Designing a minibinder against ribosomal protein S18-alanine N-acetyltransferase

The target is ribosomal protein S18-alanine N-acetyltransferase from Thermoprotei.

Target sequence: MCYKRTPICCIRVRTVDISDLREVYDIEIKSFGKDAYPFELLLYYYIISREYFIVLECINRIVGYAIGVLEHINGKRGHVISIAIHPLYRRMGLGRILMSELEKRLYSSGAKYIYLEVKETNNVAINLYKSLGYVIMKRIRKYYGCEDGFLMVKQIGKEHLS

Starting binder: MFGKINGKEMYEYLEERIEAAISSSDSVDEEVVEDFMDRLEEASSDDVEELMEIVEEVLEEYGLENDEEITIILKLVLFAYYLKKFLF

Predicted complex (target, then binder):
Amino acid sequence: MCYKRTPICCIRVRTVDISDLREVYDIEIKSFGKDAYPFELLLYYYIISREYFIVLECINRIVGYAIGVLEHINGKRGHVISIAIHPLYRRMGLGRILMSELEKRLYSSGAKYIYLEVKETNNVAINLYKSLGYVIMKRIRKYYGCEDGFLMVKQIGKEHLS
Amino acid sequence: MFGKINGKEMYEYLEERIEAAISSSDSVDEEVVEDFMDRLEEASSDDVEELMEIVEEVLEEYGLENDEEITIILKLVLFAYYLKKFLF
């Protein structure tokens, strides 16, 4: 199914396959540099959390991904581990597509809220998360070495019950 | 918080989690885990999809398809096995 048509292709969203992991790793490196997860951590999430590991596909190429986890601590909660878009496809709303699909999957599995960490200087990501209903809950000093991080949280379901 | 860790530290952390999960669960049958480990060794495969199929086979044979706890434990065991044998 085409989620978004671009000048080059129709963007599709799907669950990761094992054959995608090398392309995902390439995007992780390009996006996070020395802060990128090692390939082994991507494999871990593929094995443990495949249903919350989604990719964006253009023709036969991976152009973005998101990794989440459903955690069973004091109920259920979602954790966004990593999200990135290939540099050549940025600024096309693809990050929103990934986040919306990941949130849908986590919510459908019973998550009561979703949380994530983001560099304090990553205004593009912070603005995206705010537009999706995430709020900054606290600052985590030096979470990214020399930079602080923000813990951002989105309540799901509880807002409709109160 | 899971945080960022390198592969070696992650492996040590996961080993501790696997041991803790097995020892803390009265529903976890040590025989199931041992059978699964034997099958991983017999397959001696670097094909993750083939190894994941073994997870499903063991769960089905023991009637545990709907047991989320044992499913996670087997997947953690698989990952630890694969990392140690093929990725270092």

All structures and binding outcomes here are computed predictions, and none has been checked by experiment.

1. The binder mutations Gly7→Asn in helix 1 and Glu34→Asp in helix 2 are together predicted to be helpful. Gly7 has no lasting contact, whereas Asn7 rests against target Glu40, and binder Arg17 gains a hydrogen bond to target Tyr44. Position 34 stays out of the interface, so the new polar side chain at 7 is the likelier contributor, though it is not tested alone. This variant becomes the working design.

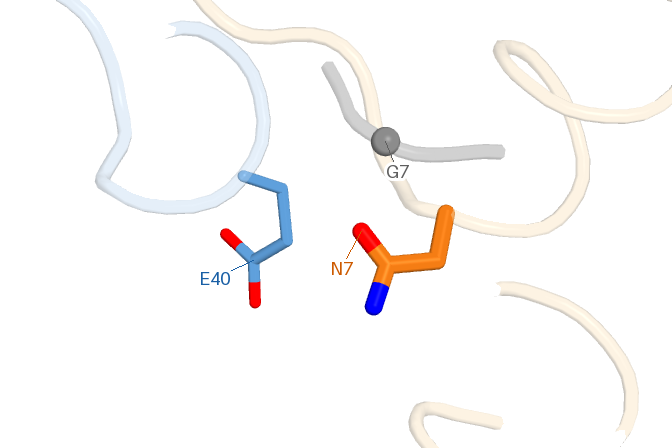
Gly7→Asn beside target Glu40, with the old residue in gray, the new one in orange and the target's in blue. Here and below, any dashes link polar atoms that lie close in one sampled model; the text goes by what most predictions agree on, which may be fewer bonds.

2. Met1→Ser in the N-terminal loop with Met10→Ile in helix 1 is expected to give a weaker binder. Neither residue at position 1 holds a steady contact. Met10 lies against target Glu40, but Ile10 only grazes target Pro38, suggesting that the shorter, branched side chain lacks methionine's reach. Binder Met52 gains contact with target Ile47, yet the working design stays as it is.

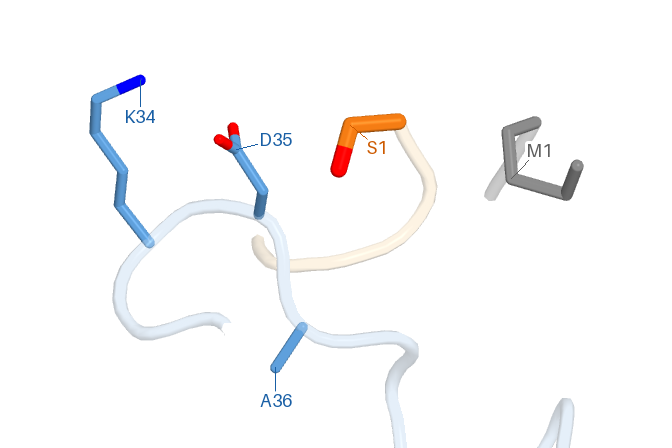
Met1→Ser, shown with target Lys34, Asp35 and Ala36.

3. Phe2→Tyr in the loop and Glu49→Thr in helix 3 are predicted to be very harmful as a pair. The binder shifts, and position 2 leaves target Leu41 and Tyr44 for a patch around target Ile83, Leu128 and Tyr129. Glu49 touches target Ile18 and hydrogen-bonds to target Tyr46, while the shorter Thr49 hardly reaches either. Losing that bond, or adding a hydroxyl to a greasy contact, could explain the shift. Neither mutation is kept.

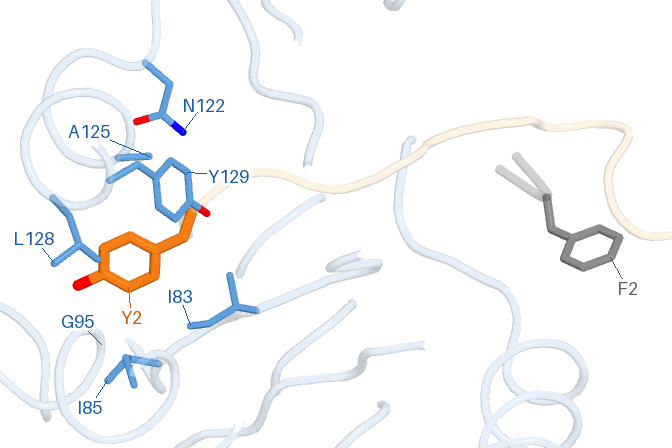
Phe2→Tyr among target residues including Ile83, Gly95, Ala125, Leu128 and Tyr129.

4. With Met10→Tyr, plus Glu68→Leu and Leu76→Val in helix 4, the variant is expected to be a much weaker binder. It docks differently: position 10 moves from target Glu40 to Tyr37 and Pro38, and position 76 from target Ile48 to Tyr143. Glu68 skims target His72 and Lys76, whereas Leu68 settles on target Tyr113, Tyr115 and Leu151. A new hydrophobic side chain at the rim may encourage a competing arrangement. The variant is dropped.

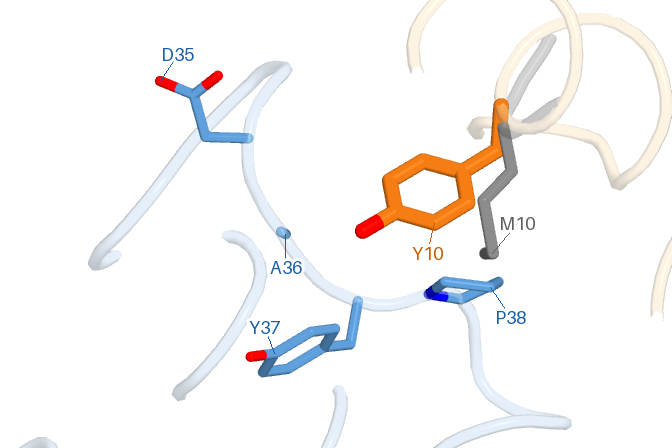
Met10→Tyr next to target Asp35, Ala36, Tyr37 and Pro38.

5. Combining Glu49→Met and Glu68→Asp is predicted to be strongly harmful. The binder can no longer be placed reliably, so only the old contacts offer clues. Methionine cannot reproduce glutamate's hydrogen bond to target Tyr46, and aspartate keeps the charge near target His72 and Lys76 but has less reach. The lost bond is a plausible cause, and both glutamates stay.

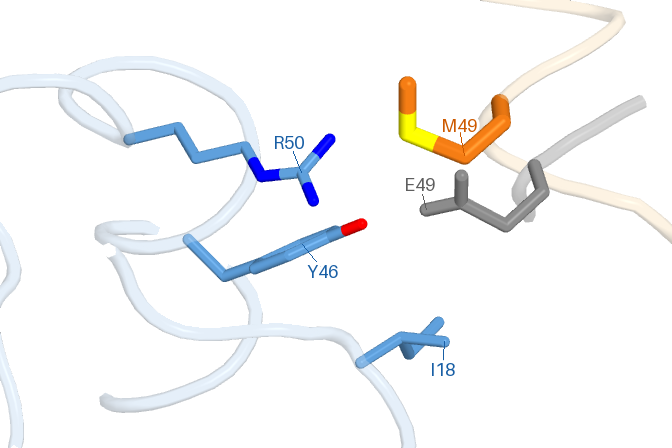
Glu49→Met with target Ile18, Tyr46 and Arg50.

6. Leu14→Val, Met52→Arg, Ile72→Phe and Phe79→Arg, spread over helices 1, 3 and 4, are expected to make a far weaker binder. No dependable complex emerges. In the working design, Leu14 meets target Tyr44, Met52 brushes target Ile47, Ile72 meets target Ile48, and Phe79 covers target Leu43, Tyr44 and Ile47. Two charged arginines probably suit this hydrophobic face poorly. The set is discarded.

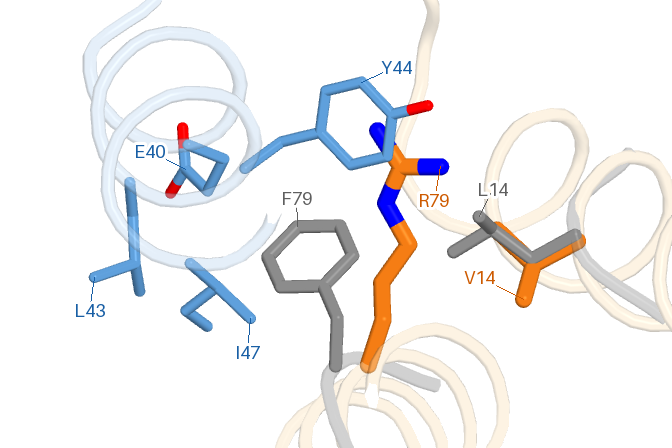
Phe79→Arg and Leu14→Val, shown against target Glu40, Leu43, Tyr44 and Ile47.

7. Met1→Ser and Lys4→Gly in the loop, with Tyr13→Trp and Leu14→Val in helix 1, are predicted to be very helpful. Tyr13 has no stable partner, but the larger Trp13 reaches target Tyr44, which Val14 touches just as leucine does. Ser1 grazes target Tyr143, and Gly4 adds a light contact with target Ala36. Binder Phe2, Ile5 and Met10 gain target Tyr37, Pro38 and Leu41, respectively, while binder Val48 loses target Tyr46. The broad indole ring and a more flexible loop may both improve the fit. All four mutations enter the working design, including two seen earlier in losing variants, which shows how little a group's result says about each member.

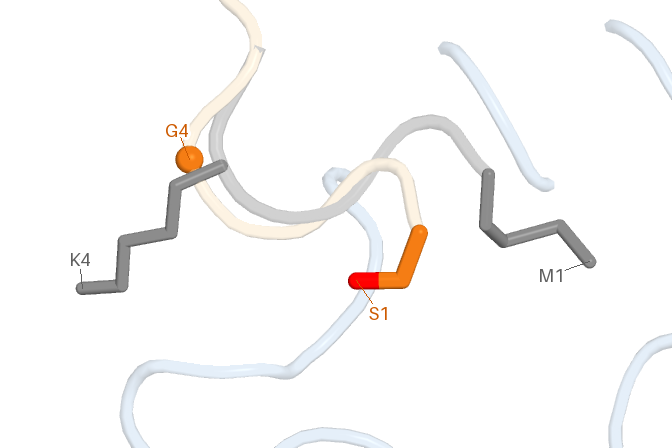
Met1→Ser and Lys4→Gly, with no target residue near enough to draw.

8. The variant carrying Met10→Ala, Glu49→Gln and Tyr82→His is expected to be a much weaker binder. Its placement is uncertain. Alanine removes most of the side chain lying across target Glu40 and Leu41, glutamine removes the charge from the partner of target Tyr46, and histidine in helix 4 offers target Leu43 a smaller, more polar ring. Any of these could matter, and none is carried forward.

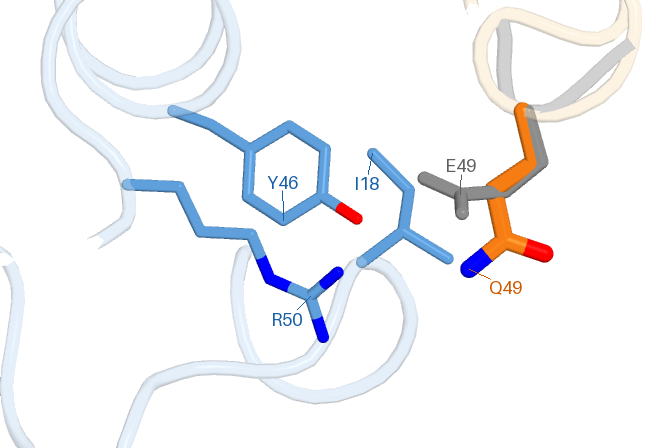
Glu49→Gln near target Ile18, Tyr46 and Arg50.

9. Together, Trp13→Ile, Ile72→Tyr and Phe79→Ile are predicted to be very harmful. Ile13 loses tryptophan's contact with target Tyr44, while Tyr72 stays on target Ile48. Ile79 keeps target Tyr44 and Ile47 but trades Leu43 for Ile48, and binder Met52 lets go of target Ile47. Gains elsewhere, such as binder Leu87 on target Glu40, do not compensate. Isoleucine may cover this surface less well than the flat rings at 13 and 79, which the working design retains.

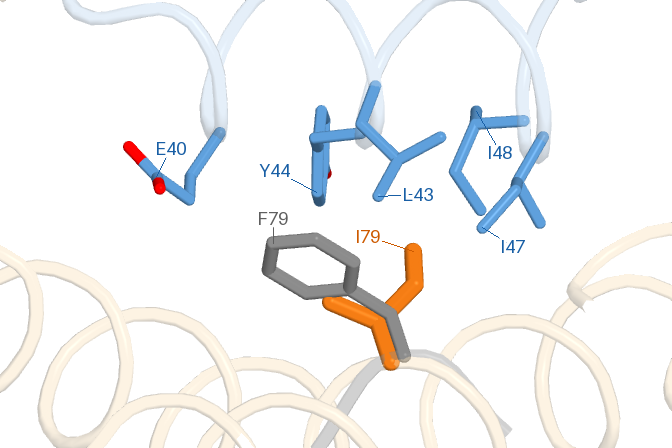
Phe79→Ile facing target Glu40, Leu43, Tyr44, Ile47 and Ile48.

10. Ser1→Phe, Glu68→Tyr and Phe79→Tyr are expected to yield a far weaker binder. The model finds no convincing way to dock it. Two bulky rings replace polar residues that only skim target Tyr143 and His72, and Tyr79 would bring a hydroxyl to the patch of target Leu43, Tyr44 and Ile47. Burying a hydroxyl without a partner is generally costly, though that is only a possibility here. The working design is unchanged.

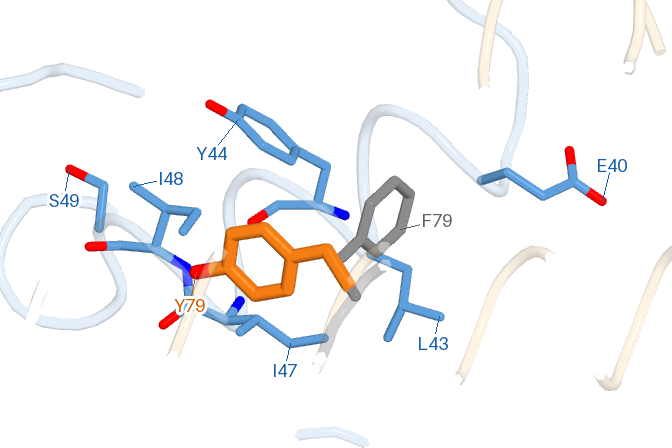
Phe79→Tyr with target residues including Leu43, Tyr44, Ile47 and Ile48.

11. Arg17→Glu in helix 1, with Lys75→His and Leu76→Ile in helix 4, is predicted to be severely harmful. There is no trustworthy structure to inspect. The first mutation reverses the charge of a residue hydrogen-bonded to target Tyr44. The others remove lysine's long aliphatic stem from target Ile47 and change the branching against target Tyr44 and Ile48, which may spoil the packing. All three are left behind.

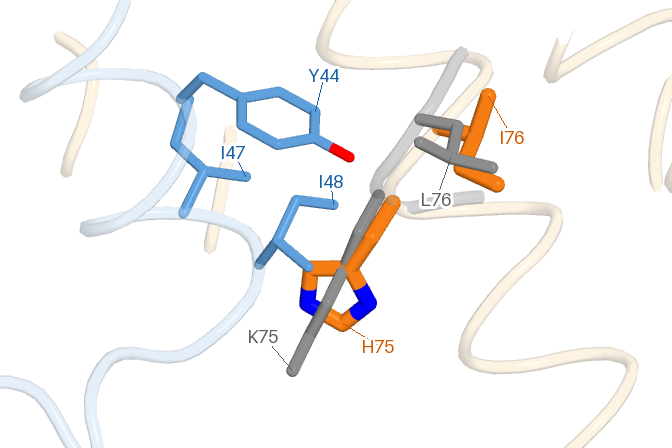
Lys75→His and Leu76→Ile beside target Tyr44, Ile47 and Ile48.

12. Phe2→Leu, Ile72→Lys and Leu76→Met are expected to produce a stronger binder. Leu2 keeps the contacts with target Tyr37 and Leu41, so a ring seems unnecessary there. In helix 4, Lys72 only brushes target Ile48, Val69 and Leu70, and Met76 keeps target Tyr44 while giving up Ile48. Those thinner contacts do not explain the gain, which may arise elsewhere: binder Gly4 forms a backbone-to-backbone hydrogen bond with target Ala36, Ser1 settles onto target Tyr143, and Trp13 adds target Leu41. This variant is now the working design.

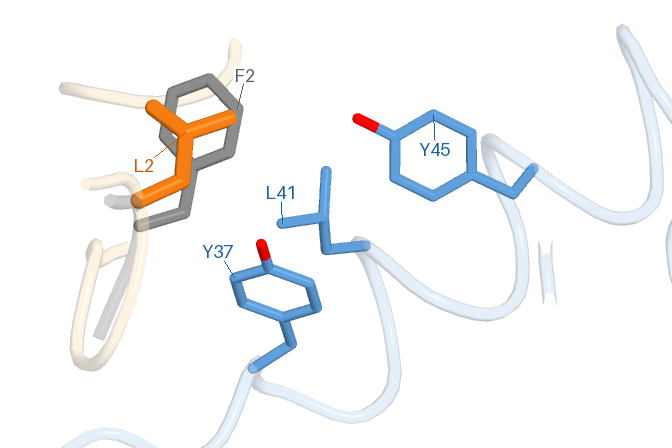
Phe2→Leu alongside target Tyr37, Leu41 and Tyr45.

13. The combination of Glu49→Leu, Lys75→Arg, Met76→Phe and Leu78→Glu is predicted to be very harmful. No reliable binding mode appears. Leu49 has no side-chain group to hydrogen-bond with target Tyr46, Arg75 and Phe76 add bulk where helix 4 meets target Tyr44, Ile47 and Ile48, and Glu78 puts a charge near target Ile47. Their effects cannot be separated, and none is adopted.

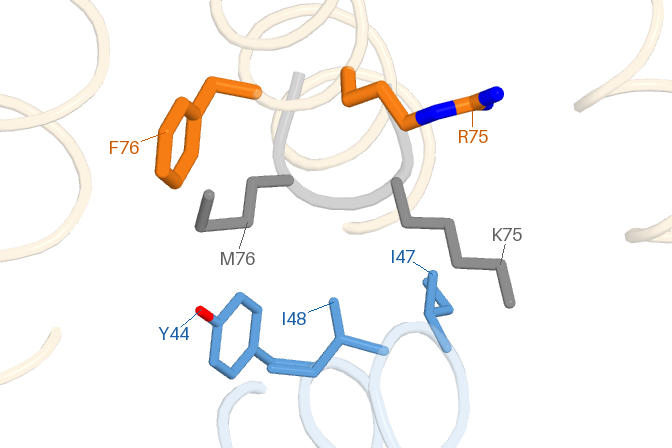
Met76→Phe and Lys75→Arg with target Tyr44, Ile47 and Ile48.

14. With Trp13→Tyr, Val48→Tyr, Glu68→His and Leu78→Tyr, the variant is expected to be a much weaker binder. It sits differently on the target. Position 48 in helix 3 leaves target Ile18, Leu43 and Ile47 for the area around target Tyr45, and position 68 exchanges its hydrogen bond to target His72 for bonds to the backbones of target Asp35 and Tyr143. Tyr78 finds target Tyr44, but Tyr13 loses both that residue and target Leu41. The new contacts apparently cannot replace the original fit, so the working design stands.

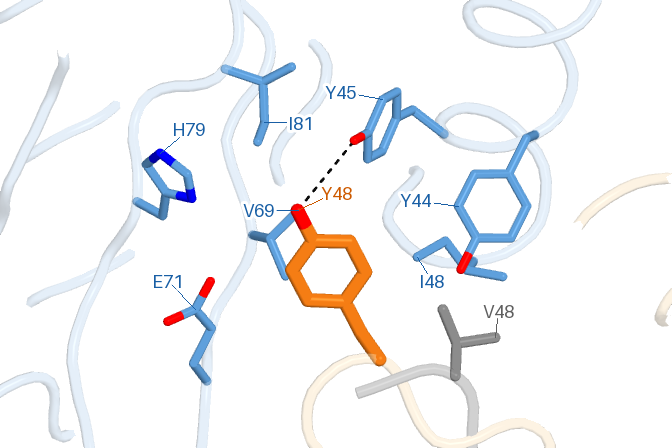
Val48→Tyr among target residues including Tyr44, Tyr45, Ile48, Val69 and Glu71.

15. Val48→Tyr paired with Lys75→Tyr is predicted to be strongly harmful. The binder's position is left unresolved. Val48 nestles among target Ile18, Leu43 and Ile47, where tyrosine is probably too large, a reading that also fits variant 14. Replacing the flexible Lys75 along target Ile47 and Ile48 may contribute as well. Both mutations are set aside.

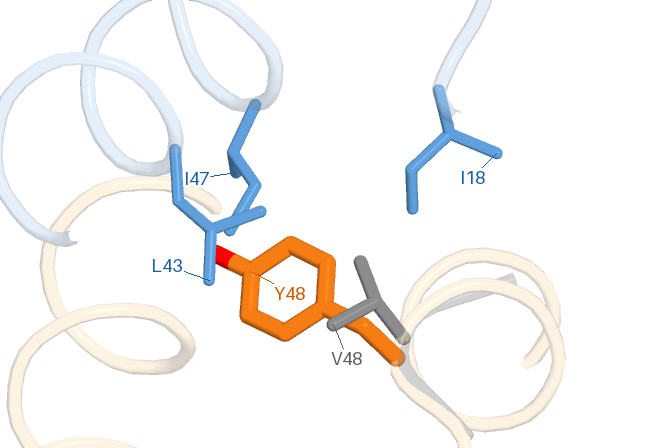
Val48→Tyr shown with target Ile18, Leu43 and Ile47.

The best design overall is variant 12, which has a confidently modelled interface and is expected to be a much stronger binder than the start. It carries Met1→Ser, Phe2→Leu, Lys4→Gly, Gly7→Asn, Tyr13→Trp, Leu14→Val, Glu34→Asp, Ile72→Lys and Leu76→Met.

Final binder: SLGGINNKEMYEWVEERIEAAISSSDSVDEEVVDDFMDRLEEASSDDVEELMEIVEEVLEEYGLENDEEITKILKMVLFAYYLKKFLF

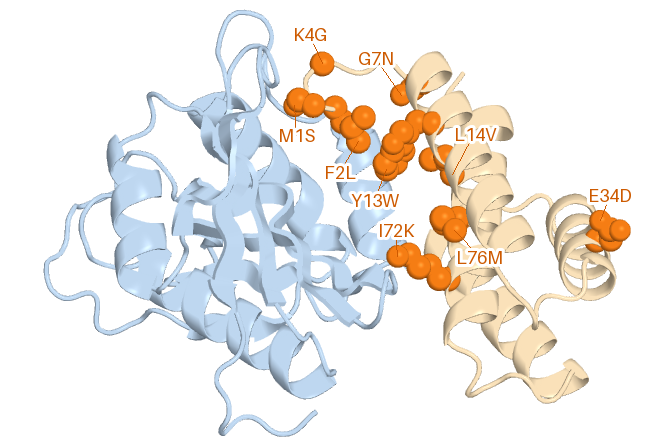
The final complex, with the target in pale blue, the binder in pale orange and side chains that differ from the start as orange spheres.

Since every variant combines mutations, the preferences at individual positions are inferences. The predictions favor a largely hydrophobic cover for the target helix running from Glu40 to Ile48. On the binder, that means phenylalanine at 79, tryptophan at 13, flexible methionines at 10 and 76, and a compact valine at 48, supported by Val14, Met52, Lys75, Tyr82 and Leu83.

Around that core, they favor glutamates at binder positions 49 and 68, hydrogen-bonded to target Tyr46 and His72, and a small polar side chain at 7 against target Glu40. They also favor a close-lying N-terminal loop, with small residues at 1 and 4 next to target Tyr143 and Ala36, and hydrophobic ones at 2 and 5 on target Tyr37, Leu41 and Pro38.

The predictions argue against arginine at binder position 79, tyrosine at 2 or 48, and isoleucine in place of the rings at 13 and 79. Even conservative mutations deserve caution: every variant that replaces binder Met10, Glu49, Glu68, Lys75 or Phe79 is expected to be a weaker binder.